# Mutating a minibinder against a DUF4845 domain-containing protein

The target is a DUF4845 domain-containing protein from Mariprofundus, possibly just one domain of it: MSASSLSAAGANERGFSMTKTLFWLMLVGFALWYGALVGQAHYTNWKVQDLFDSLPEKMGDASEAAIRARLPQLFNVMYLSPSDLPPEFQDNLVIRREGSMLEVSSSYTVVIWPLGPVQAVDEEGSYDPEQLEGMDIVRDKLRTDIEFAPYAISK

The starting design is an 80-residue helical minibinder: DVHDAIHESFFLVEKAIDEVEALMEAAEGDEEAEAAVLERADRVSDASNAAYEYHHENLLNGGSDESPEALVERVKALVQ

The two are predicted to dock like this:
Amino acid sequence: MSASSLSAAGANERGFSMTKTLFWLMLVGFALWYGALVGQAHYTNWKVQDLFDSLPEKMGDASEAAIRARLPQLFNVMYLSPSDLPPEFQDNLVIRREGSMLEVSSSYTVVIWPLGPVQAVDEEGSYDPEQLEGMDIVRDKLRTDIEFAPYAISK
Amino acid sequence: DVHDAIHESFFLVEKAIDEVEALMEAAEGDEEAEAAVLERADRVSDASNAAYEYHHENLLNGGSDESPEALVERVKALVQ
Repeated sequence: MSASSLSAAGANERGFSMTKTLFWLMLVGFALWYGALVGQAHYTNWKVQDLFDSLPEKMGDASEAAIRARLPQLFNVMYLSPSDLPPEFQDNLVIRREGSMLEVSSSYTVVIWPLGPVQAVDEEGSYDPEQLEGMDIVRDKLRTDIEFAPYAISK
Repeated sequence: DVHDAIHESFFLVEKAIDEVEALMEAAEGDEEAEAAVLERADRVSDASNAAYEYHHENLLNGGSDESPEALVERVKALVQ
């Protein structure tokens, strides 16, 4: 019985096309997955930027100290949790108040590993490419860094 | 209970924000005092984040490993 051979022969006439279709679907699927990860990062930054743009209206004449203390409440209104932003965001956060003028800025980098996170870290827990081993080398090949610099100023 | 602890934590944070604003106004022109108030504001921000993360975990994940009493004590320590 050569039913699998007949399937293979029929698949060979269409197997070229079916193999291409499966490959193309996997490629499209990965592109959608990757696009979703990138889109999430941009959506998060859009929320941060929108918040920064709204601060003069929401905070009025509040001092830098009051703005820093209340910022988590404002993020929560935007459905933005503390873990959605890297610690770098808080480290680089600058709030400058001169009279009625309010200037707010930060910068941060979102690192995306579409195939999963790597375990290549040094003693401080920072990414160290010299520690890459095994599957992490492959995962790191598709590492994508997206830099954001949200900024707003009122007059 | 969990709801009471979350409410008390937010109350402590709101009170602490009012204190930070008052302290910053009193510290005007004193660079050392302003730096101290900014450091306190950072701790109040950390307390607010802790309360929101606890609340989020109870809404989405069915609870936190941290007891409600431990949350309130952690928030108190941060806002002091």

The site is mostly helical. Target A65, A66, A69 and P72 offer a low, nonpolar surface, bordered by the polar S63, E64, R68, R70, Q73 and N76, with S81, P82 and Q90 nearby. The binder meets it with helices 1 and 2.

All structures and binding outcomes here are computed, and none has been measured. Each mutant is made from, and compared with, the working design, meaning the best one so far. Mutated positions always belong to the binder.

## E to F at position 14

Binder E14, on helix 1, forms a salt bridge with target R70 and a hydrogen bond with Q73. The mutant's predicted affinity decreases, and it is set aside. No reliable bound structure emerges. A phenyl ring can make neither polar interaction, so it probably suits this edge poorly.

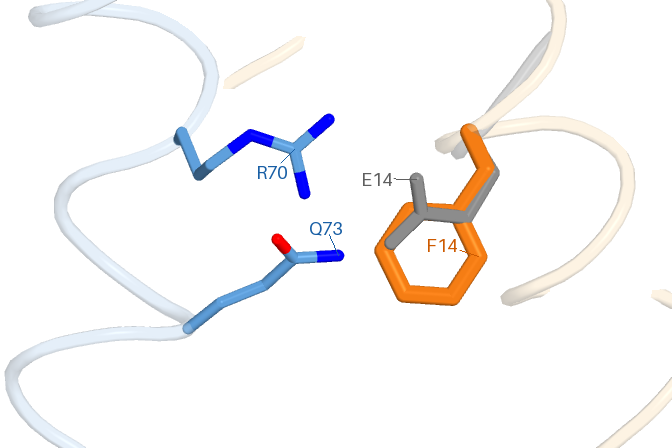
E to F at position 14, overlaid on the earlier pose near target R70 and Q73, with the old side chain gray, the new one orange and target residues blue. Each close-up shows one of several predicted models, with close polar atoms joined by dashes; the text goes by what most predictions agree on, which may be fewer bonds.

## D to N at position 42 and V to I at position 44

On helix 2, binder D42 grazes target R68, and V44 rests on A69. The predicted outcome is a gain of affinity, and this mutant becomes the working design. N42 and I44 keep the same partners, while binder M24 loses its packing on target A65. Isoleucine's extra carbon may cover A69 better, but neither mutation is tested alone.

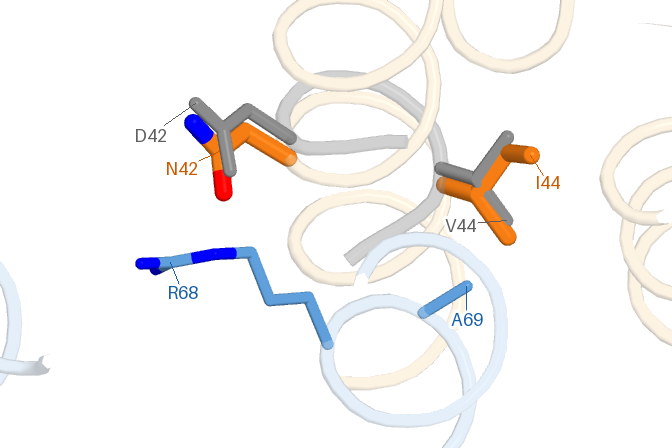
D to N at position 42 and V to I at position 44, with target R68 and A69.

## N to E at position 42, S to V at 45, N to Q at 49 and E to I at 53

Along helix 2, binder N42 brushes target R68, S45 sits on P72, N49 on P72 and P82, and E53 on P82. With these mutations, the modelled complex weakens greatly, and they are dropped. The binder cannot be placed with confidence. Larger side chains may crowd the rigid proline rings, though no single mutation can be blamed.

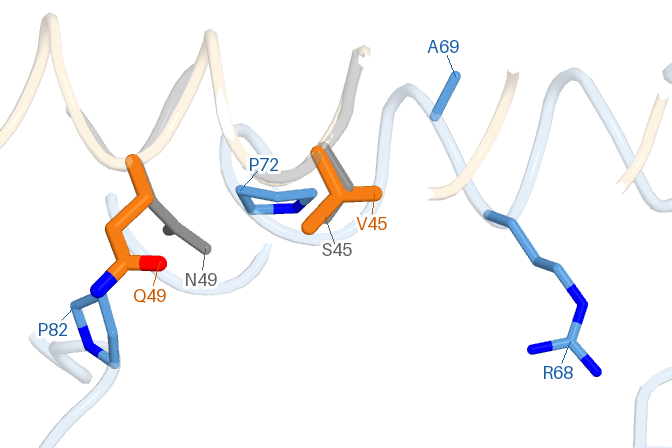
S to V at position 45 and N to Q at position 49, overlaid on the earlier pose near target R68, A69, P72 and P82.

## E to N at position 14

Binder E14 pairs with target R70 and hydrogen-bonds to Q73. The prediction places this mutant about level with the working design, which stays. N14 gives up the salt bridge but keeps the bond to Q73. Set beside the phenylalanine result, this suggests that polarity matters more here than charge.

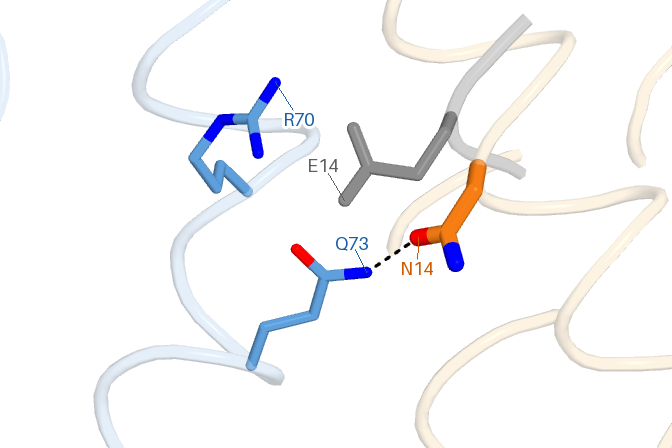
E to N at position 14, with target R70 and Q73.

## I to M at position 17, E to K at 39, S to A at 48 and L to F at 71

Binder I17 packs against target A69 and R70, and S48 against P72. Binder E39 and L71, the latter on helix 3, have no lasting target partner. The combination is predicted to be a large setback and is not kept. Its binding mode is uncertain, and the cause could lie at the interface or within the binder's own fold.

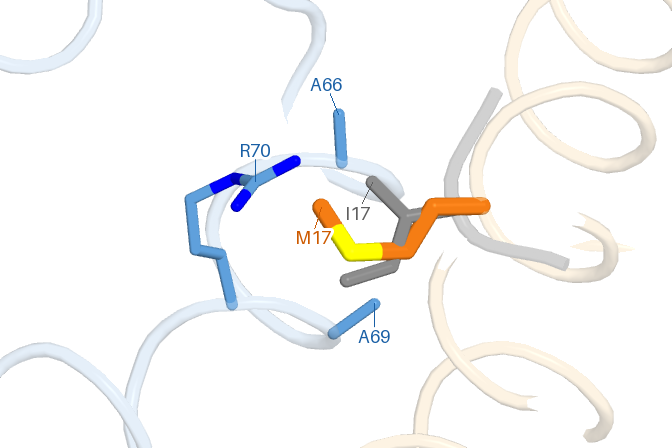
I to M at position 17, overlaid on the earlier pose near target A66, A69 and R70.

## A to E at position 41 and Y to F at position 52

Binder A41 lies against target A65, and Y52 against Q73 and N76. This mutant is predicted to bind far more loosely than the working design, which stands. No dependable pose is found. Glutamate may force bulk and charge into a space that suits alanine, while phenylalanine removes a hydroxyl beside polar neighbors. Either could contribute.

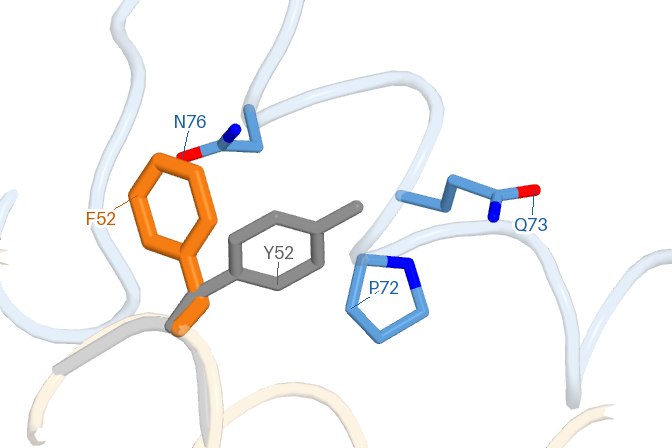
Y to F at position 52, overlaid on the earlier pose near target P72, Q73 and N76.

## D to T at position 46

Binder D46, on helix 2, makes no consistent contact with the target. The mutant's predicted affinity increases, and T46 enters the working design. Threonine has no regular partner in this model either. The mutation removes a negative charge, but the contacts do not explain the gain.

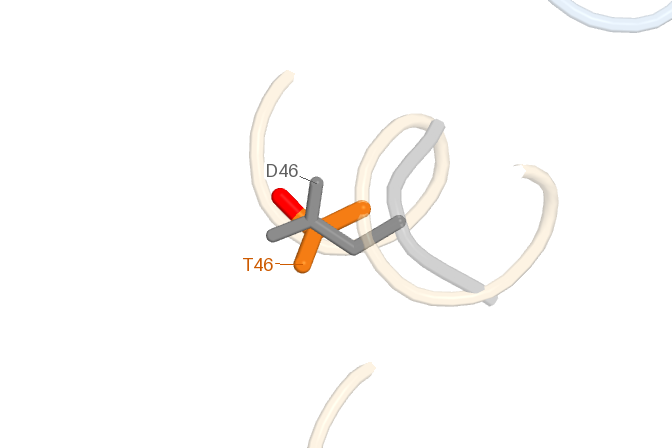
D to T at position 46, with no target residue close enough to be drawn.

## L to Q at position 38

Binder L38, early in helix 2, packs against target E64 and A65. The predicted outcome is a large loss of affinity, so leucine stays. The mutant has no trustworthy docked structure. In this background, the binder may rely on leucine's nonpolar cover over A65.

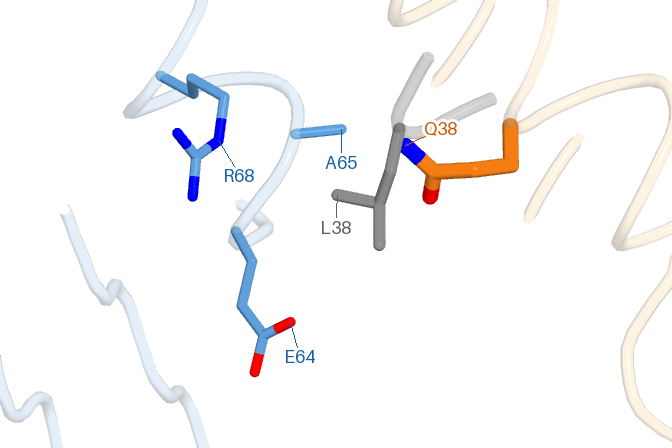
L to Q at position 38, with target E64, A65 and R68.

## E to M at position 14 and L to F at position 71

Binder E14 holds its salt bridge to target R70, while binder L71 has no stable target contact. Owing to this pair, the modelled complex weakens sharply, and both mutations are discarded. The pose is unresolved. Methionine, like phenylalanine, is a poor polar partner at position 14, but the helix 3 mutation may share the blame.

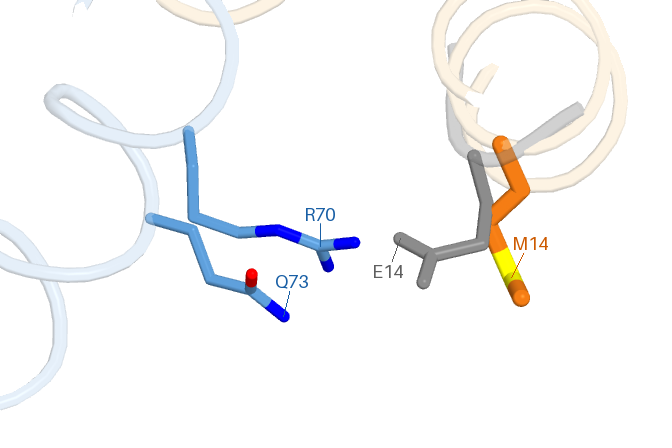
E to M at position 14, overlaid on the earlier pose near target R70 and Q73.

## I to F at position 17 and S to T at position 45

Binder I17 rests on target A69 and R70, and S45 on P72. The calculation puts this mutant far below the working design, which is retained. No convincing complex is predicted. Both mutations add bulk where the chains already touch, so crowding at either position is plausible.

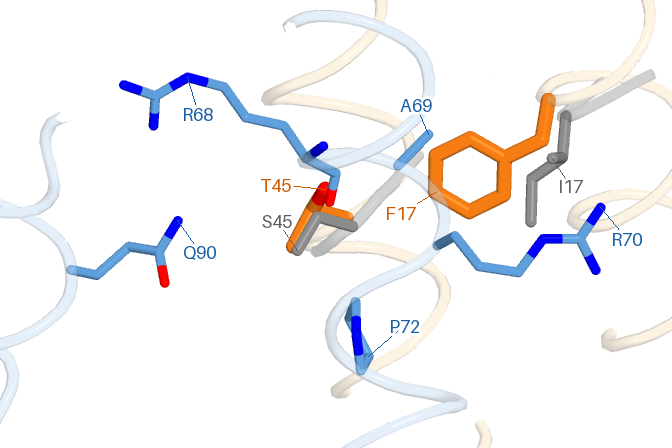
I to F at position 17 and S to T at position 45, overlaid on the earlier pose near target R68, A69, R70, P72 and Q90.

## D to M at position 18 and H to R at position 55

In the working design, binder D18 forms a salt bridge with target R70, and H55 has no steady partner. The pair is expected to be an improvement and is carried forward. M18 makes no lasting contact, but R55 hydrogen-bonds to target N76, and binder Y52 gains packing on P72. Arginine's reach may more than repay the lost salt bridge, although the two effects are not separated.

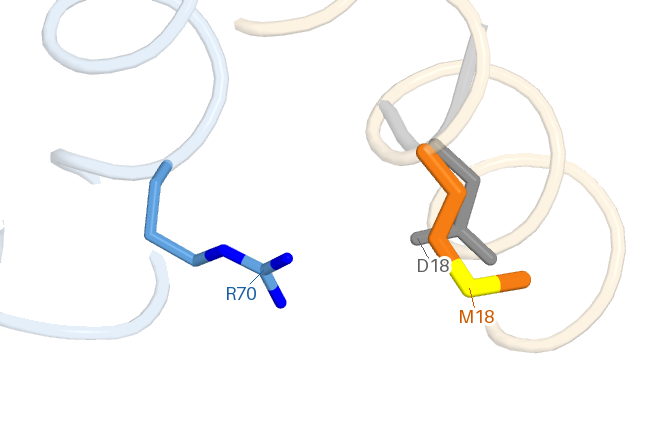
D to M at position 18, with target R70.

## I to H at position 17, E to L at 21, N to K at 42 and S to Y at 48

Binder I17 covers target A69 and R70, while E21 hydrogen-bonds to S63, including its backbone, and touches A66. Binder N42 grazes target R68, and S48 meets P72. The mutant is expected to bind far more loosely and is rejected. Its placement is unclear. Leucine cannot make E21's hydrogen bonds, lysine brings positive charge near R68, and tyrosine is much larger than serine, so several causes are possible.

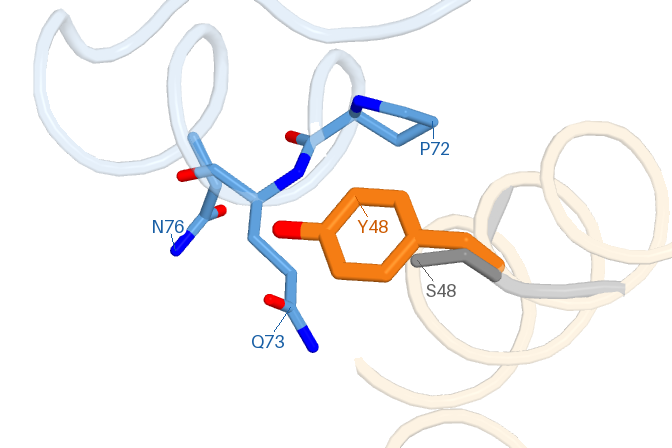
S to Y at position 48, overlaid on the earlier pose near target P72, Q73 and N76.

## S to M at position 48

Binder S48 sits against the ring of target P72. The mutant's predicted affinity falls steeply, and serine stays. No reliable pose remains. Because this mutation comes alone, it points directly at position 48, where there is probably too little room for a long side chain.

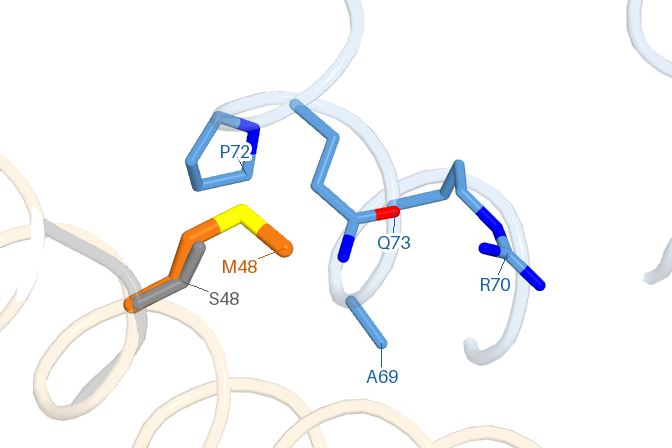
S to M at position 48, overlaid on the earlier pose near target A69, R70, P72 and Q73.

## L to F at position 38

Binder L38 lies over target E64 and A65. The prediction is a loss of affinity, and the working design is unchanged. F38 touches the same residues, so the contacts do not account for the drop. The flat ring may simply fit less well than leucine.

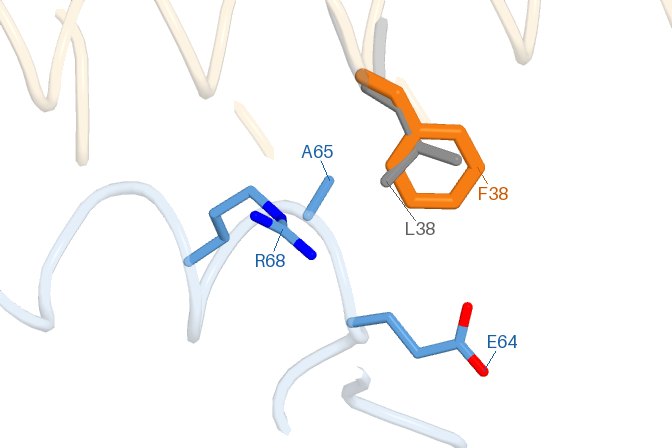
L to F at position 38, with target E64, A65 and R68.

## L to Q at position 38 and S to T at position 48

Binder L38 packs on target E64 and A65, and S48 on P72. With both mutations, the modelled complex becomes much weaker, and neither is kept.

Q38 hydrogen-bonds to target E64 and R68 and still touches A65, while T48 stays on P72. Binder M24, A41 and N42 gain contacts with target S63, R68 and Q90, respectively, but binder V20 loses A66 and Y52 loses P72. New hydrogen bonds need not compensate for lost packing, since polar groups must shed water to form them.

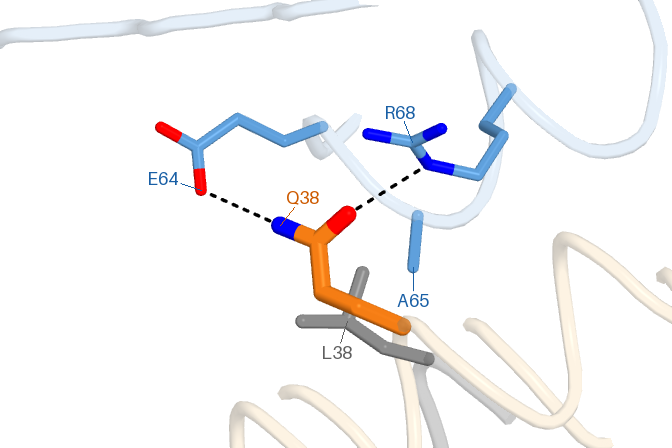
L to Q at position 38, with target E64, A65 and R68.

## M to D at position 18, L to N at 38, I to V at 44 and L to M at 60

Binder L38 contacts target E64 and A65, and I44 contacts A69, while M18 and L60 have no regular partners. The prediction ranks this mutant below the working design, so it is left behind.

D18 only brushes target R70, N38 only skims E64, A65 and R68, V44 stays on A69, and M60 stays clear. Binder M24 and A41 gain packing on target S63 and R68, while V20 loses A66. Thinner cover over the alanines may matter, but two earlier mutations are also reversed.

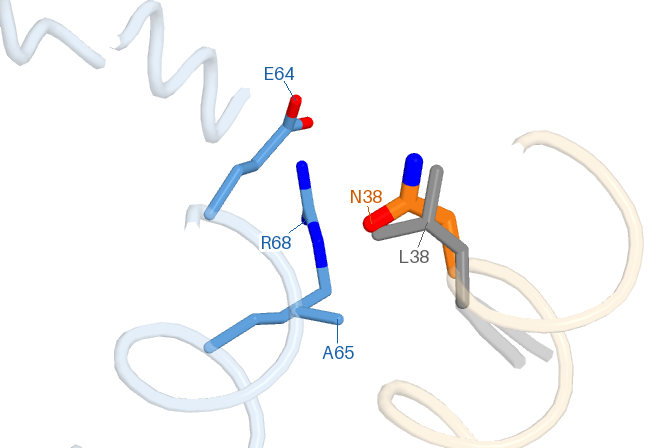
L to N at position 38, with target E64, A65 and R68.

## M to Y at position 24 and Y to N at position 52

Binder M24 lightly touches target S63 and A65, while Y52 spans P72, Q73 and N76. The pair is predicted to be a major setback and is not adopted. Y24 packs on S63 and A65 and hydrogen-bonds to E64, but N52 reaches only N76, and binder V20 loses A66. Losing the broad ring at 52 is a plausible cause, though it is not isolated.

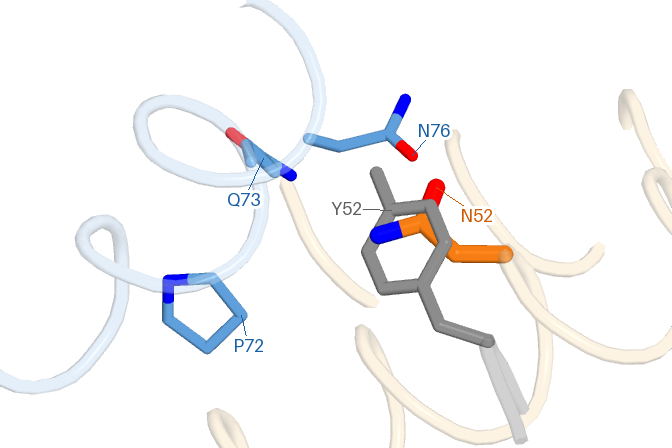
Y to N at position 52, with target P72, Q73 and N76.

## I to M at position 6, E to N at 14, L to Q at 38 and H to N at 56

Binder E14 pairs with target R70, and L38 packs on E64 and A65. Binder I6 and H56 lack steady target contacts. This mutant is predicted to bind more tightly and becomes the working design.

M6 stays off the target, N14 hydrogen-bonds to Q73, Q38 packs on A65, and N56 hydrogen-bonds to S81 in a target loop. Binder A41 and N42 gain packing on target R68, and N42 adds a backbone hydrogen bond with Q90. These contacts may offset the loss of leucine, but no mutation can claim the credit. Q38 fared badly in earlier mutants, so its effect appears to depend on the surrounding sequence.

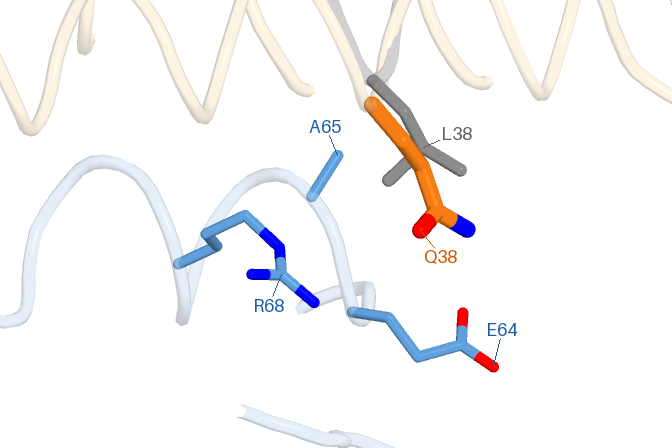
L to Q at position 38, with target E64, A65 and R68.

## What this target wants from a binder

The best design overall is this last mutant: DVHDAMHESFFLVNKAIMEVEALMEAAEGDEEAEAAVQERANRISTASNAAYEYRNENLLNGGSDESPEALVERVKALVQ

It carries M6, N14, M18, Q38, N42, I44, T46, R55 and N56. It is predicted to bind far better than the start, with a confidently modelled interface in which binder T46 now hydrogen-bonds to target Q90.

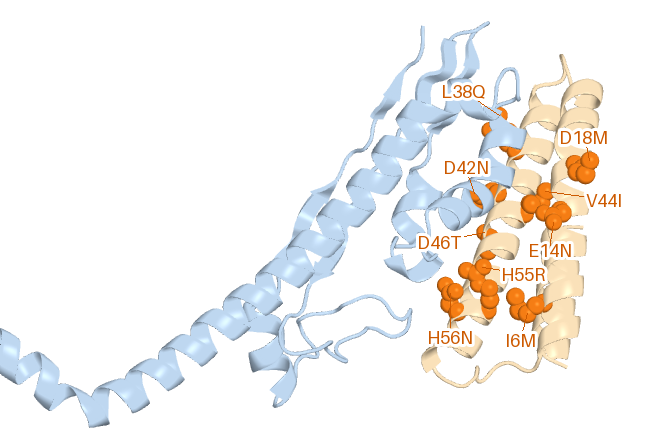
The whole final complex, with the target pale blue, the binder pale orange and side chains that differ from the start as orange spheres.

The predictions favor a close-fitting nonpolar center, with binder I17, V20, M24, A41 and I44 covering target A65, A66 and A69. Against target P72, they favor small serines at binder 45 and 48, flanked by N49 and the broad ring of Y52. Among these, only position 48 is tested alone, so the other preferences are less certain.

At the rim, the predictions favor hydrogen-bonding side chains: binder N14 for target Q73, E21 for S63, N42 and T46 for Q90, R55 for N76 and N56 for S81. Salt bridges to target R70 appear dispensable. Binder position 38 needs to pack on target A65, with leucine the safer choice and glutamine favored only in the final combination.

The predictions argue against nonpolar residues at binder 14, a long side chain at 48 and phenylalanine at 38. More tentatively, they discourage added bulk at 17, 41 or 45 and the loss of tyrosine at 52.